The target was a winged helix-turn-helix transcriptional regulator from Rhizobium, possibly a single domain of the full protein.

Target sequence: MQRAAAAQSDFLGIMANRHRLHILFLLLESEHSVRDLMRELNETPVGVSRHLTILRDNNIVRSRRCGKNVRYSLTCPNTVQMVKAIAEICCQRDKEVEEE

Starting binder sequence: SDELLEDVAVLIAYAKILIKLLESGQISAKKAKKLLKQQAKKLIGNNSDPKDQDIIVRVMILLMKVIEEVNKELEKQ

Here is the predicted structure of the unmutated complex.
């Protein structure tokens, strides 16, 4: 369907940034705080917050308050199916050595 | 690695451009796939890690499937 194809194209744009890809891969595994993401990406709070705003505005991530911290998670696995596919390919790097 | 993620992001960005051109009728699906392959080869040539090179190939294959899915949807119209 044309809407499904258009959604895939729009989502490609969201993934077309190394920091946003990295954030998405981390969030596939678990919730993360901004501090966690700063550490993993080796980025400033402003830099991380900018990417999270883009992801949230596009309904890719959601936030919730957890005490003094804000934690981010993926909104729905079905809307990020392509992220999962790419993450699996990137993680298969380690399996390549043992598989034959 | 930061280099791998940058290469993957570049390939994804290029695939999005190709899909837009395909949707507008400016290129064929065959041309789009050829151009994507050429871009992936360029990225592979600039990457020194054979494992990262293989990952780039696998992402390229996934994106070629996306291009074919878009093409099939366009043909149904």
């Amino acid at each position: 369907m044309q809407r499904a194809a258009a959604a895939q194209s729009d989502f490609l744009g969201i993934m077309a940034n190394r920091h946003r890809l990295h954030i998405l891969f981390l969030l596939l595994e678990s919730e993360h705080s901004v501090r966690d993401l700063m550490r993993e990406l080796n980025e400033t709070p402003v830099g991380v917050s900018r990417h999270l705003t883009i992801l949230r505005d596009n309904n890719i991530v959601r936030s919730r308050r957890c005490g003094k911290n804000v934690r981010y998670s993926l909104t729905c696995p079905n809307t990020v199916q392509m992220v999962k596919a790419i993450a699996e390919i990137c993680c298969q790097r380690d399996k390549e050595v043992e598989e034959e | 690695s930061d280099e791998l993620l940058e290469d993957v992001a570049v390939l994804i960005a290029y695939a999005k451009i190709l899909i837009k051109l395909l949707e507008s009728g400016q290129i064929s699906a065959k041309k789009a796939k050829k151009l994507l392959k050429q871009q992936a080869k360029k990225l592979i040539g600039n990457n020194s890690d054979p494992k990262d090179q293989d990952i780039i190939v696998r992402v390229m294959i996934l994106l070629m499937k996306v291009i074919e899915e878009v093409n099939k949807e366009l043909e149904k119209q």

All complexes described here were modeled, and the binding outcomes drawn from them are predictions rather than measurements.

Step 1 introduced L5D, I12F, K20S and E73Y into the starting binder. On its first helix, L5 had rested against target R18, H22 and F25, I12 had nestled among target L12, M15, A16, L21 and I86, and K20 had grazed target S9 and D10. E73, on the third helix, had no lasting contact. Predicted binding was greatly reduced, and the starting design remained the incumbent, the best so far. The variant could not be placed reliably on the target. A charge at one hydrophobic contact and a ring at another were plausible causes, though neither was tested separately here.

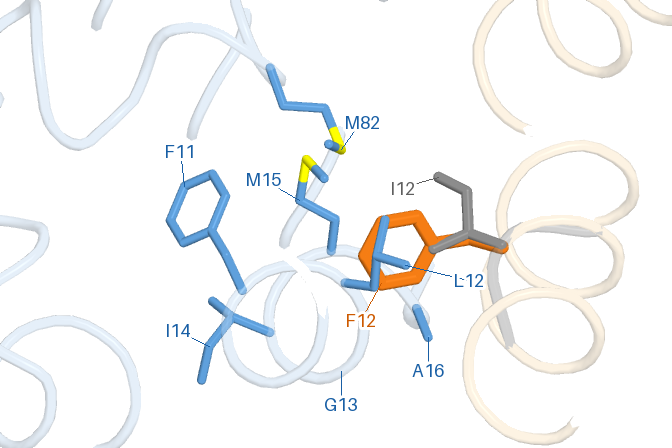
I12F overlaid on the earlier design's pose near target L12, M15 and A16, with the old side chain in gray, the new one in orange and target residues in blue. Each close-up shows one of several predicted models, with close polar atoms joined by dashes; a bond that most other predictions lack is treated as absent in the text.

Step 2 made the single mutation K16S, at a first-helix lysine that had lain across target L12 and G13. It was predicted to be beneficial, and the variant became the incumbent. The serine kept the contact with target L12 and hydrogen-bonded to the backbone of target S9. Binder I19 and K20 now settled against that same S9, and K20 formed a salt bridge with target D10, although binder I12 lost target M15. The shorter side chain probably let the two helices sit closer together.

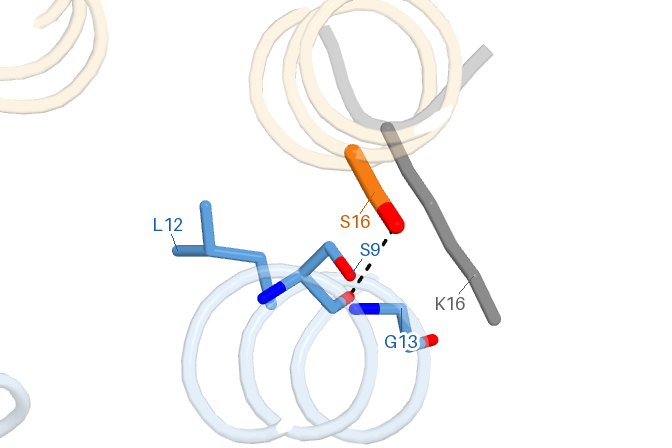
K16S with target S9, L12 and G13.

Step 3 combined L5I, I12Y, I55M and L63Y. Binder L5 had touched target R18 and H22, and I12 target L12, A16 and L21. On the third helix, I55 had met target I89, C90 and R93, and L63 target L12. The variant underperformed badly in silico and was discarded. No trustworthy complex emerged. Since both tyrosines replaced residues converging on target L12, crowding there was a reasonable guess.

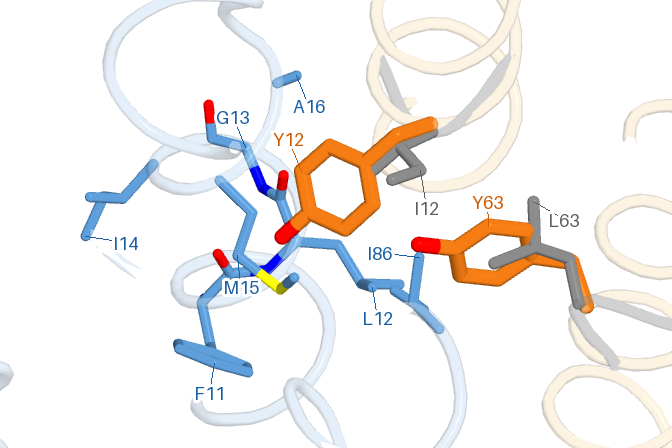
I12Y and L63Y overlaid on the earlier design's pose, with target L12, M15, A16 and I86.

Step 4 brought in E23M, D52H, V66M and V70T. Binder E23 had touched target A5 and hydrogen-bonded to the backbone of target A6, while D52 had a salt bridge with target R93. V66 had only brushed target Q8, L12 and M82, and V70 had just reached target A5. Predicted binding was improved, and all four mutations passed into the new incumbent.

M23 lay against target A5 and A6, M66 made firmer contact with the residues the valine had brushed, and T70 rested on target A5. Binder S16 gained further hydrogen bonds to target S9, whereas H52 gave up the salt bridge. Fuller packing along the target's N-terminal helix likely outweighed that loss, but no single mutation could be credited.

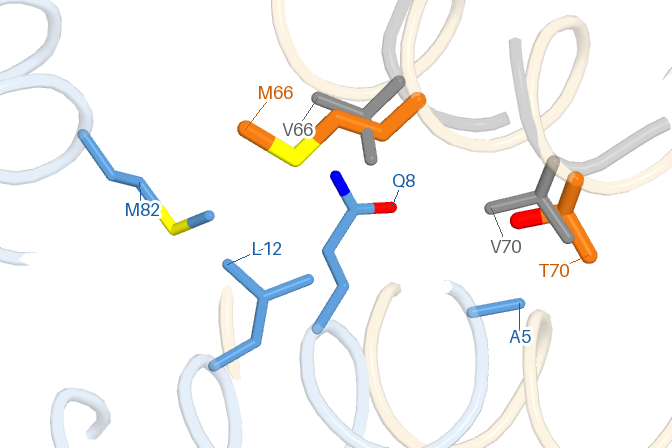
V66M and V70T with target A5, Q8, L12 and M82.

Step 5 tried K51R, at a third-helix residue that made no persistent contact with the target. The mutation was predicted to be neutral and was not kept. The arginine found no partner either, as might be expected of a like-for-like exchange outside the interface.

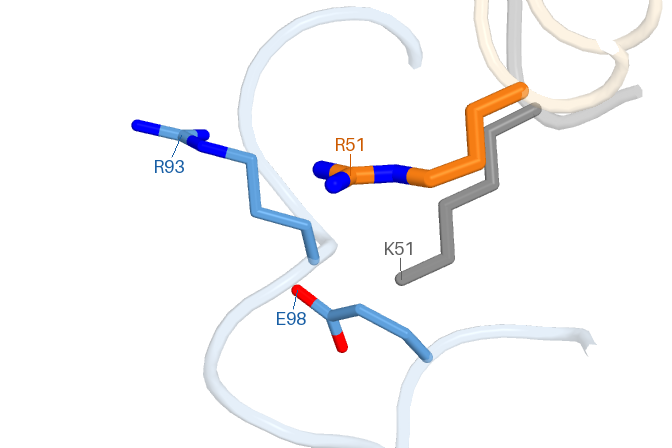
K51R with target R93 and E98.

Step 6 grouped K20R, M23A, R58L and M66F. Binder K20 had a hydrogen bond to target S9 and a salt bridge to target D10, and M23 had covered target A5 and A6. R58 had leaned on target I89 and hydrogen-bonded to target Q92, while M66 sat against target Q8, L12 and M82. The variant was predicted to bind worse, so the incumbent stayed.

R20 kept the salt bridge but not the bond to S9, A23 contacted target Q2 instead, and L58 lost the bond to Q92. F66 retained the methionine's neighbors and T70 gained a hydrogen bond to target Q8, but binder L63 came away from target L12. The cost may have been spread over several small losses.

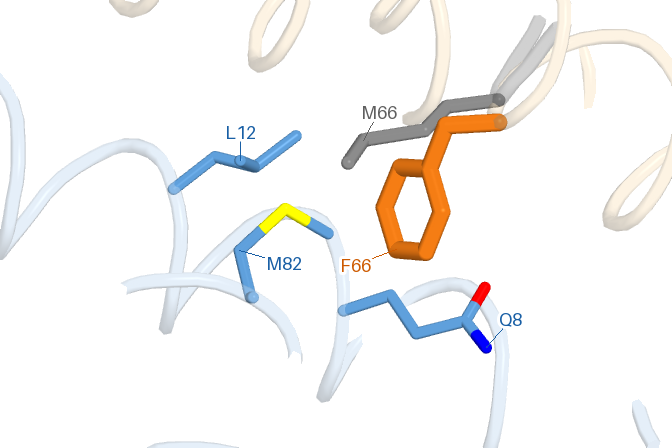
M66F with target Q8, L12 and M82.

Step 7 tested E6Q, at a first-helix glutamate that had lain alongside target R18 and formed a salt bridge with it. Predicted binding was essentially unchanged, and the glutamate was retained. The glutamine still touched R18 without the charge pairing. That bridge apparently added little, perhaps because binder D2 also paired with the arginine.

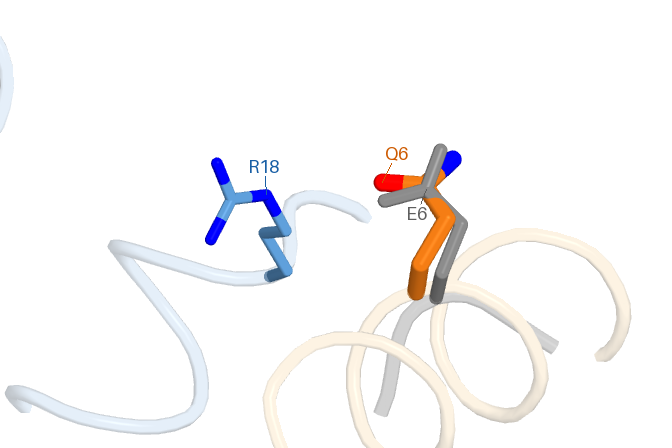
E6Q with target R18.

Step 8 was M66L, replacing the methionine that met target Q8, L12 and M82. The variant performed about as well as the incumbent in silico and did not displace it. Leucine let go of Q8 but held L12 and M82, suggesting that the hydrophobic contacts mattered more and that either side chain could supply them.

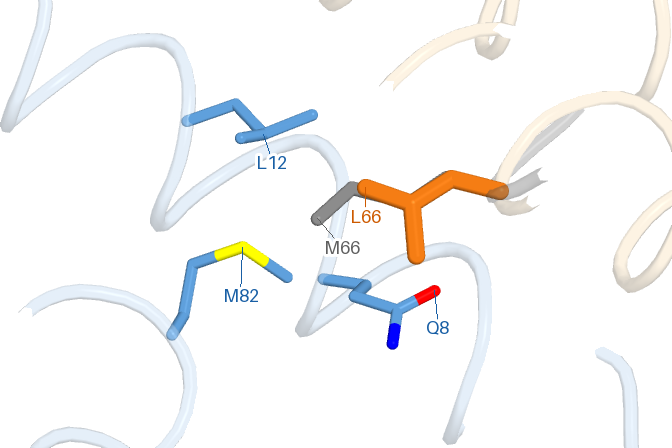
M66L with target Q8, L12 and M82.

Step 9 introduced A13F, where the binder's alanine had made only glancing contact with A16 in a target loop. This was expected neither to help nor to hurt, and it was left behind. The ring rested on target A16, while binder S16 lost hydrogen bonds to target S9. Either the gain and loss offset each other or neither counted for much.

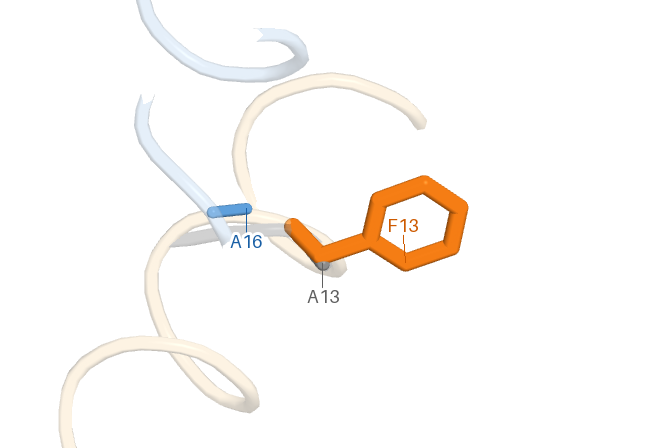
A13F with target A16.

Step 10 made D2N, L5E, K20R and Q77R. Binder D2 had been salt-bridged to target R18, L5 had lain on target R18, H22 and F25, and K20 had bonded to target S9 and D10. The C-terminal Q77 had no regular partner. The set was predicted to be deleterious and was dropped. N2 made a hydrogen bond in place of the salt bridge, E5 lost target F25, R20 kept only the bridge to D10, and R77 stayed free. Any of the first three changes could have contributed.

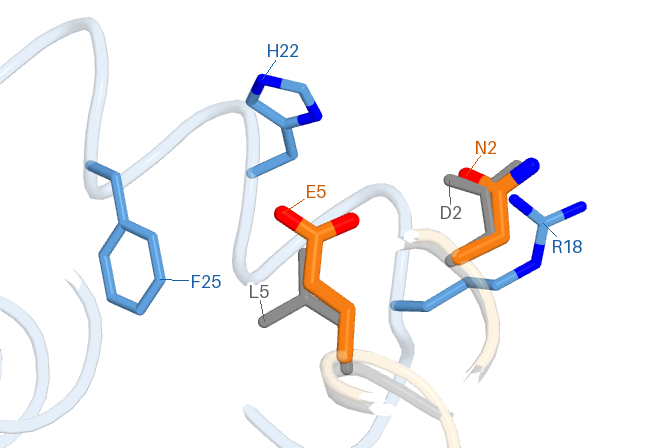
L5E and D2N with target R18, H22 and F25.

Step 11 took L5E alone, again removing the leucine from target R18, H22 and F25. Predicted binding was reduced, and the incumbent kept its leucine. The glutamate touched and hydrogen-bonded to H22 but left R18 and F25. Despite the nearby positive charge, this patch seemed to favor nonpolar cover for its rings and the arginine's aliphatic stem. The mutation could by itself have accounted for the decline in step 10.

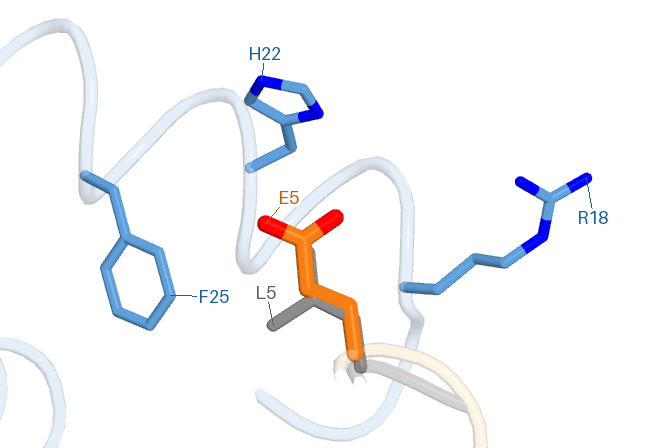
L5E with target R18, H22 and F25.

Step 12 changed the binder's unengaged C-terminal residue with Q77H. The effect was predicted to be neutral, and the incumbent stood. The histidine reached target M1, but a contact between two presumably mobile chain ends probably offered little.

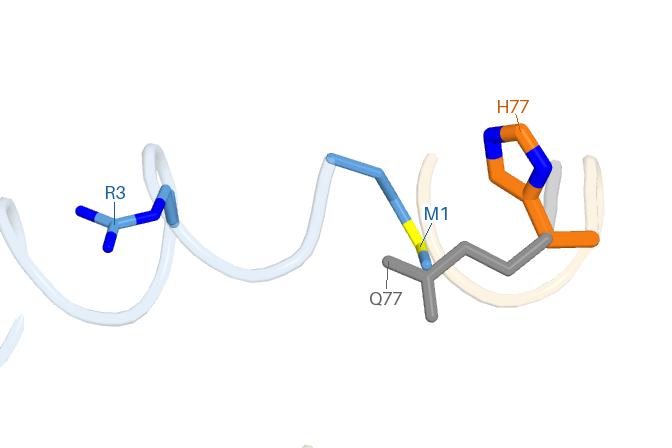
Q77H with target M1 and R3.

Step 13 combined A9V, V59W, L62A and L74M. Binder A9 had sat against the target loop at A16 and N17, V59 against target I89, and L62 against target A85 and I89. L74 had no consistent contact. The variant was predicted to bind far worse and was rejected. Its position on the target was too uncertain to read contacts from. Added bulk at 9 or 59 might have held the surfaces apart, and trimming 62 might have left a gap.

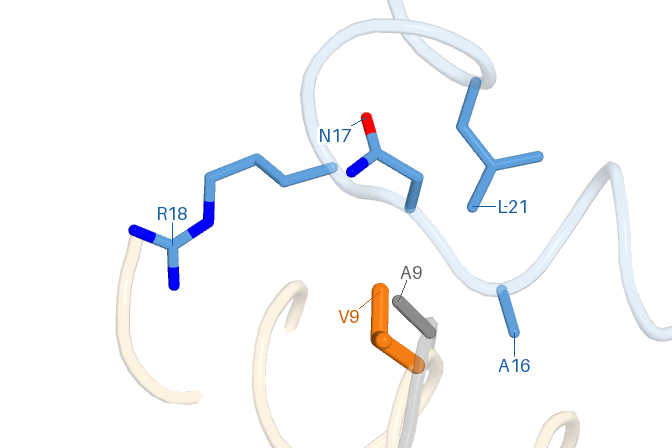
A9V with target A16, N17, R18 and L21.

Step 14 tested V8Y, at a first-helix valine that had touched target L21 and C90. This mutation was expected to hurt severely and was not adopted. The tyrosine touched the same residues, and binder R58 now lay close to the like-charged target R93. The contacts did not fully explain so large a drop, but the ring may have been too big for the space between the target's helices, shifting the binder.

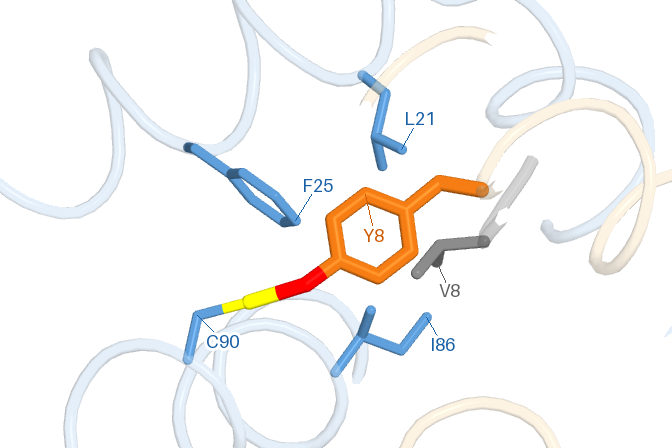
V8Y with target L21, F25, I86 and C90.

Step 15 made L5Q, V8D, A13W and Q77W. Binder L5 had covered target R18, H22 and F25, V8 had met target L21 and C90, A13 had skimmed target A16, and Q77 had been free. Predicted binding was sharply reduced, leaving the incumbent in place. The modeling did not settle on a convincing complex. Polar groups at 5 and 8 were the likelier culprits, since positions 13 and 77 had each tolerated a ring.

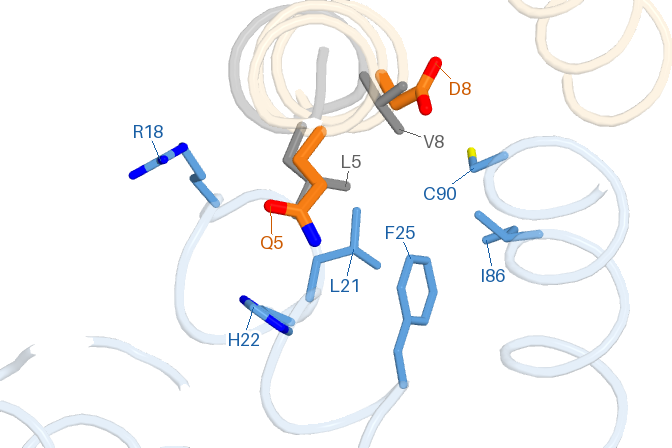
L5Q and V8D with target R18, L21, H22, F25 and C90.

Step 16 tried A13R, at the binder alanine that just reached target A16. Predicted binding was about the same, so the alanine stayed. The arginine lay against A16 and hydrogen-bonded to its backbone. With both phenylalanine and arginine tolerated, position 13 looked like an edge site with room to spare and little to gain.

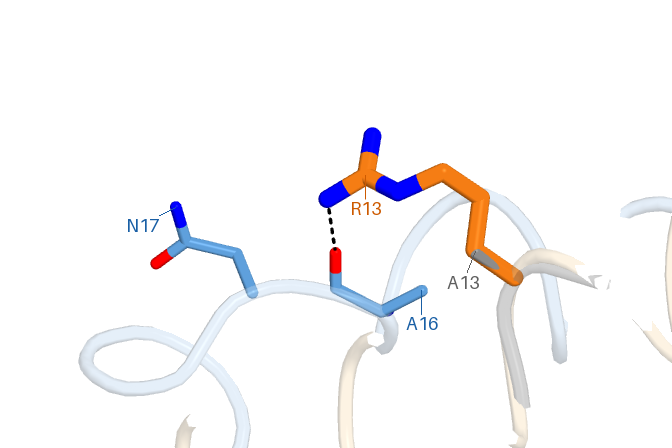
A13R with target A16 and N17.

Step 17 brought together D2E, I12M, K20Y and L62Y. Binder D2 had paired with target R18, I12 had touched target L12, A16 and L21, K20 had bonded to target S9 and D10, and L62 had rested on target A85 and I89. The variant underperformed the incumbent in silico and was set aside.

E2 preserved the salt bridge, and M12 traded target A16 for M15. Y20 lost the lysine's polar interactions and only grazed S9, while Y62 moved off target I89 to touch target M82, A85 and I86. The tyrosines seemed the more disruptive changes, though neither was isolated.

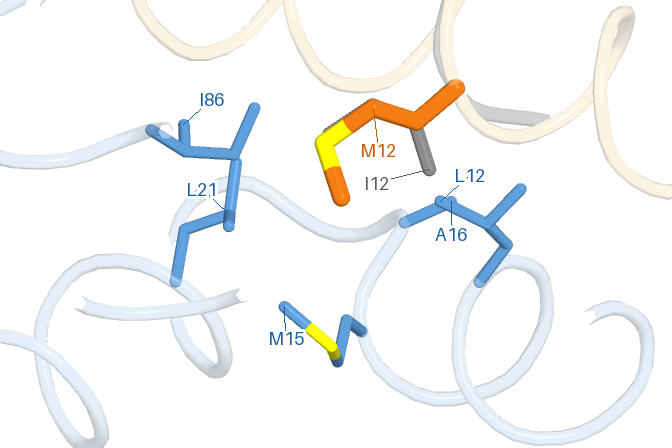
I12M with target L12, M15, A16, L21 and I86.

Step 18 introduced D2P, S16R, K51R and K76A. Binder D2 had its salt bridge to target R18, and S16 had hydrogen-bonded to target S9 and touched target L12. Neither lysine had engaged the target. Together the mutations were predicted to be deleterious, and none was carried forward.

P2 scarcely reached R18, and positions 51 and 76 remained free. R16 kept a bond to the backbone of target S9 and spread across target L12 and G13, much like the original lysine. Binder I12 regained target M15 and E73 reached target Q2 and A5, but V8, I19 and K20 lost target C90, S9 and D10, respectively. This largely reversed the contact changes of step 2, consistent with a long residue at 16 propping the helices apart, although the proline may also have contributed.

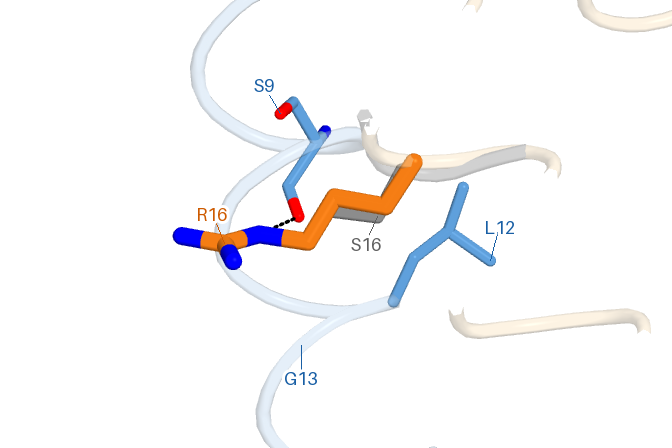
S16R with target S9, L12 and G13.

Step 19 made I19L, K20I, V59L and Q77E. Binder I19 had rested on target S9, K20 had bonded to target S9 and D10, V59 had touched target I89, and Q77 had no stable contact. The variant was predicted to bind worse, and the incumbent held. L19 kept its contact and E77 hydrogen-bonded to the backbone of target M1, but I20 lost the polar interactions and L59 made only marginal contact with I89. The weakening at 20 and 59 was the likeliest explanation.

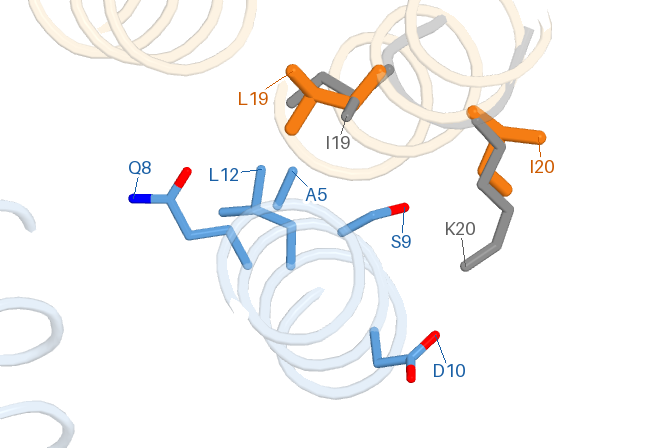
I19L and K20I with target A5, Q8, S9, D10 and L12.

The best design was therefore the one from step 4, carrying K16S, E23M, D52H, V66M and V70T. It was predicted to bind far better than the starting design, with a confidently modeled interface.

Final binder sequence: SDELLEDVAVLIAYASILIKLLMSGQISAKKAKKLLKQQAKKLIGNNSDPKHQDIIVRVMILLMKMIEETNKELEKQ

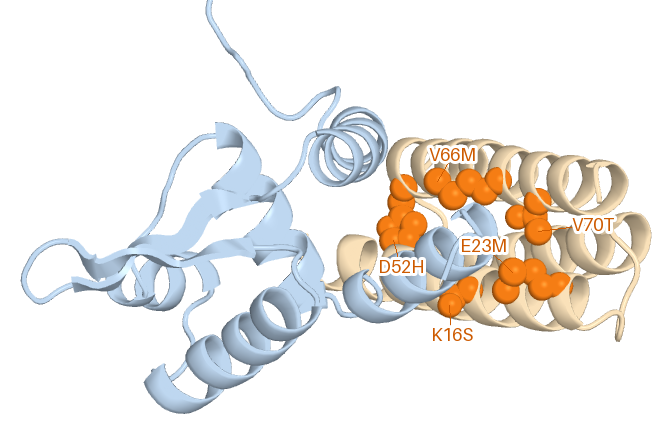
The whole final complex, with the target in pale blue, the binder in pale orange and side chains that differ from the start as orange spheres.

Overall, the predictions favored a closely fitted, largely aliphatic face built from the binder's first and third helices. On the first, that meant leucine at 5 against target R18, H22 and F25, a compact hydrophobic residue at 8 against target L21 and C90, and serine rather than a long basic residue at 16, beside target S9 and L12. Single mutations supported those preferences. Keeping A9 by the target loop and I12 against target L12, A16 and L21 also looked prudent, though that evidence came from grouped changes.

On the third helix, the best model used I55, V59 and L62 around target I89, L63 against target L12, and methionine at 66 against target L12 and M82, where leucine did about as well. M23 and T70 covered target A5. At the rim, the predictions leaned toward an acid at 2 for target R18 and lysine at 20 for target S9 and D10, although neither was varied alone. Positions 6, 13, 51 and 77 accepted substitutions without predicted gain. The changes to avoid were glutamate at 5, tyrosine at 8 and, less certainly, other polar groups at those positions or large rings at 12, 59, 62 and 63.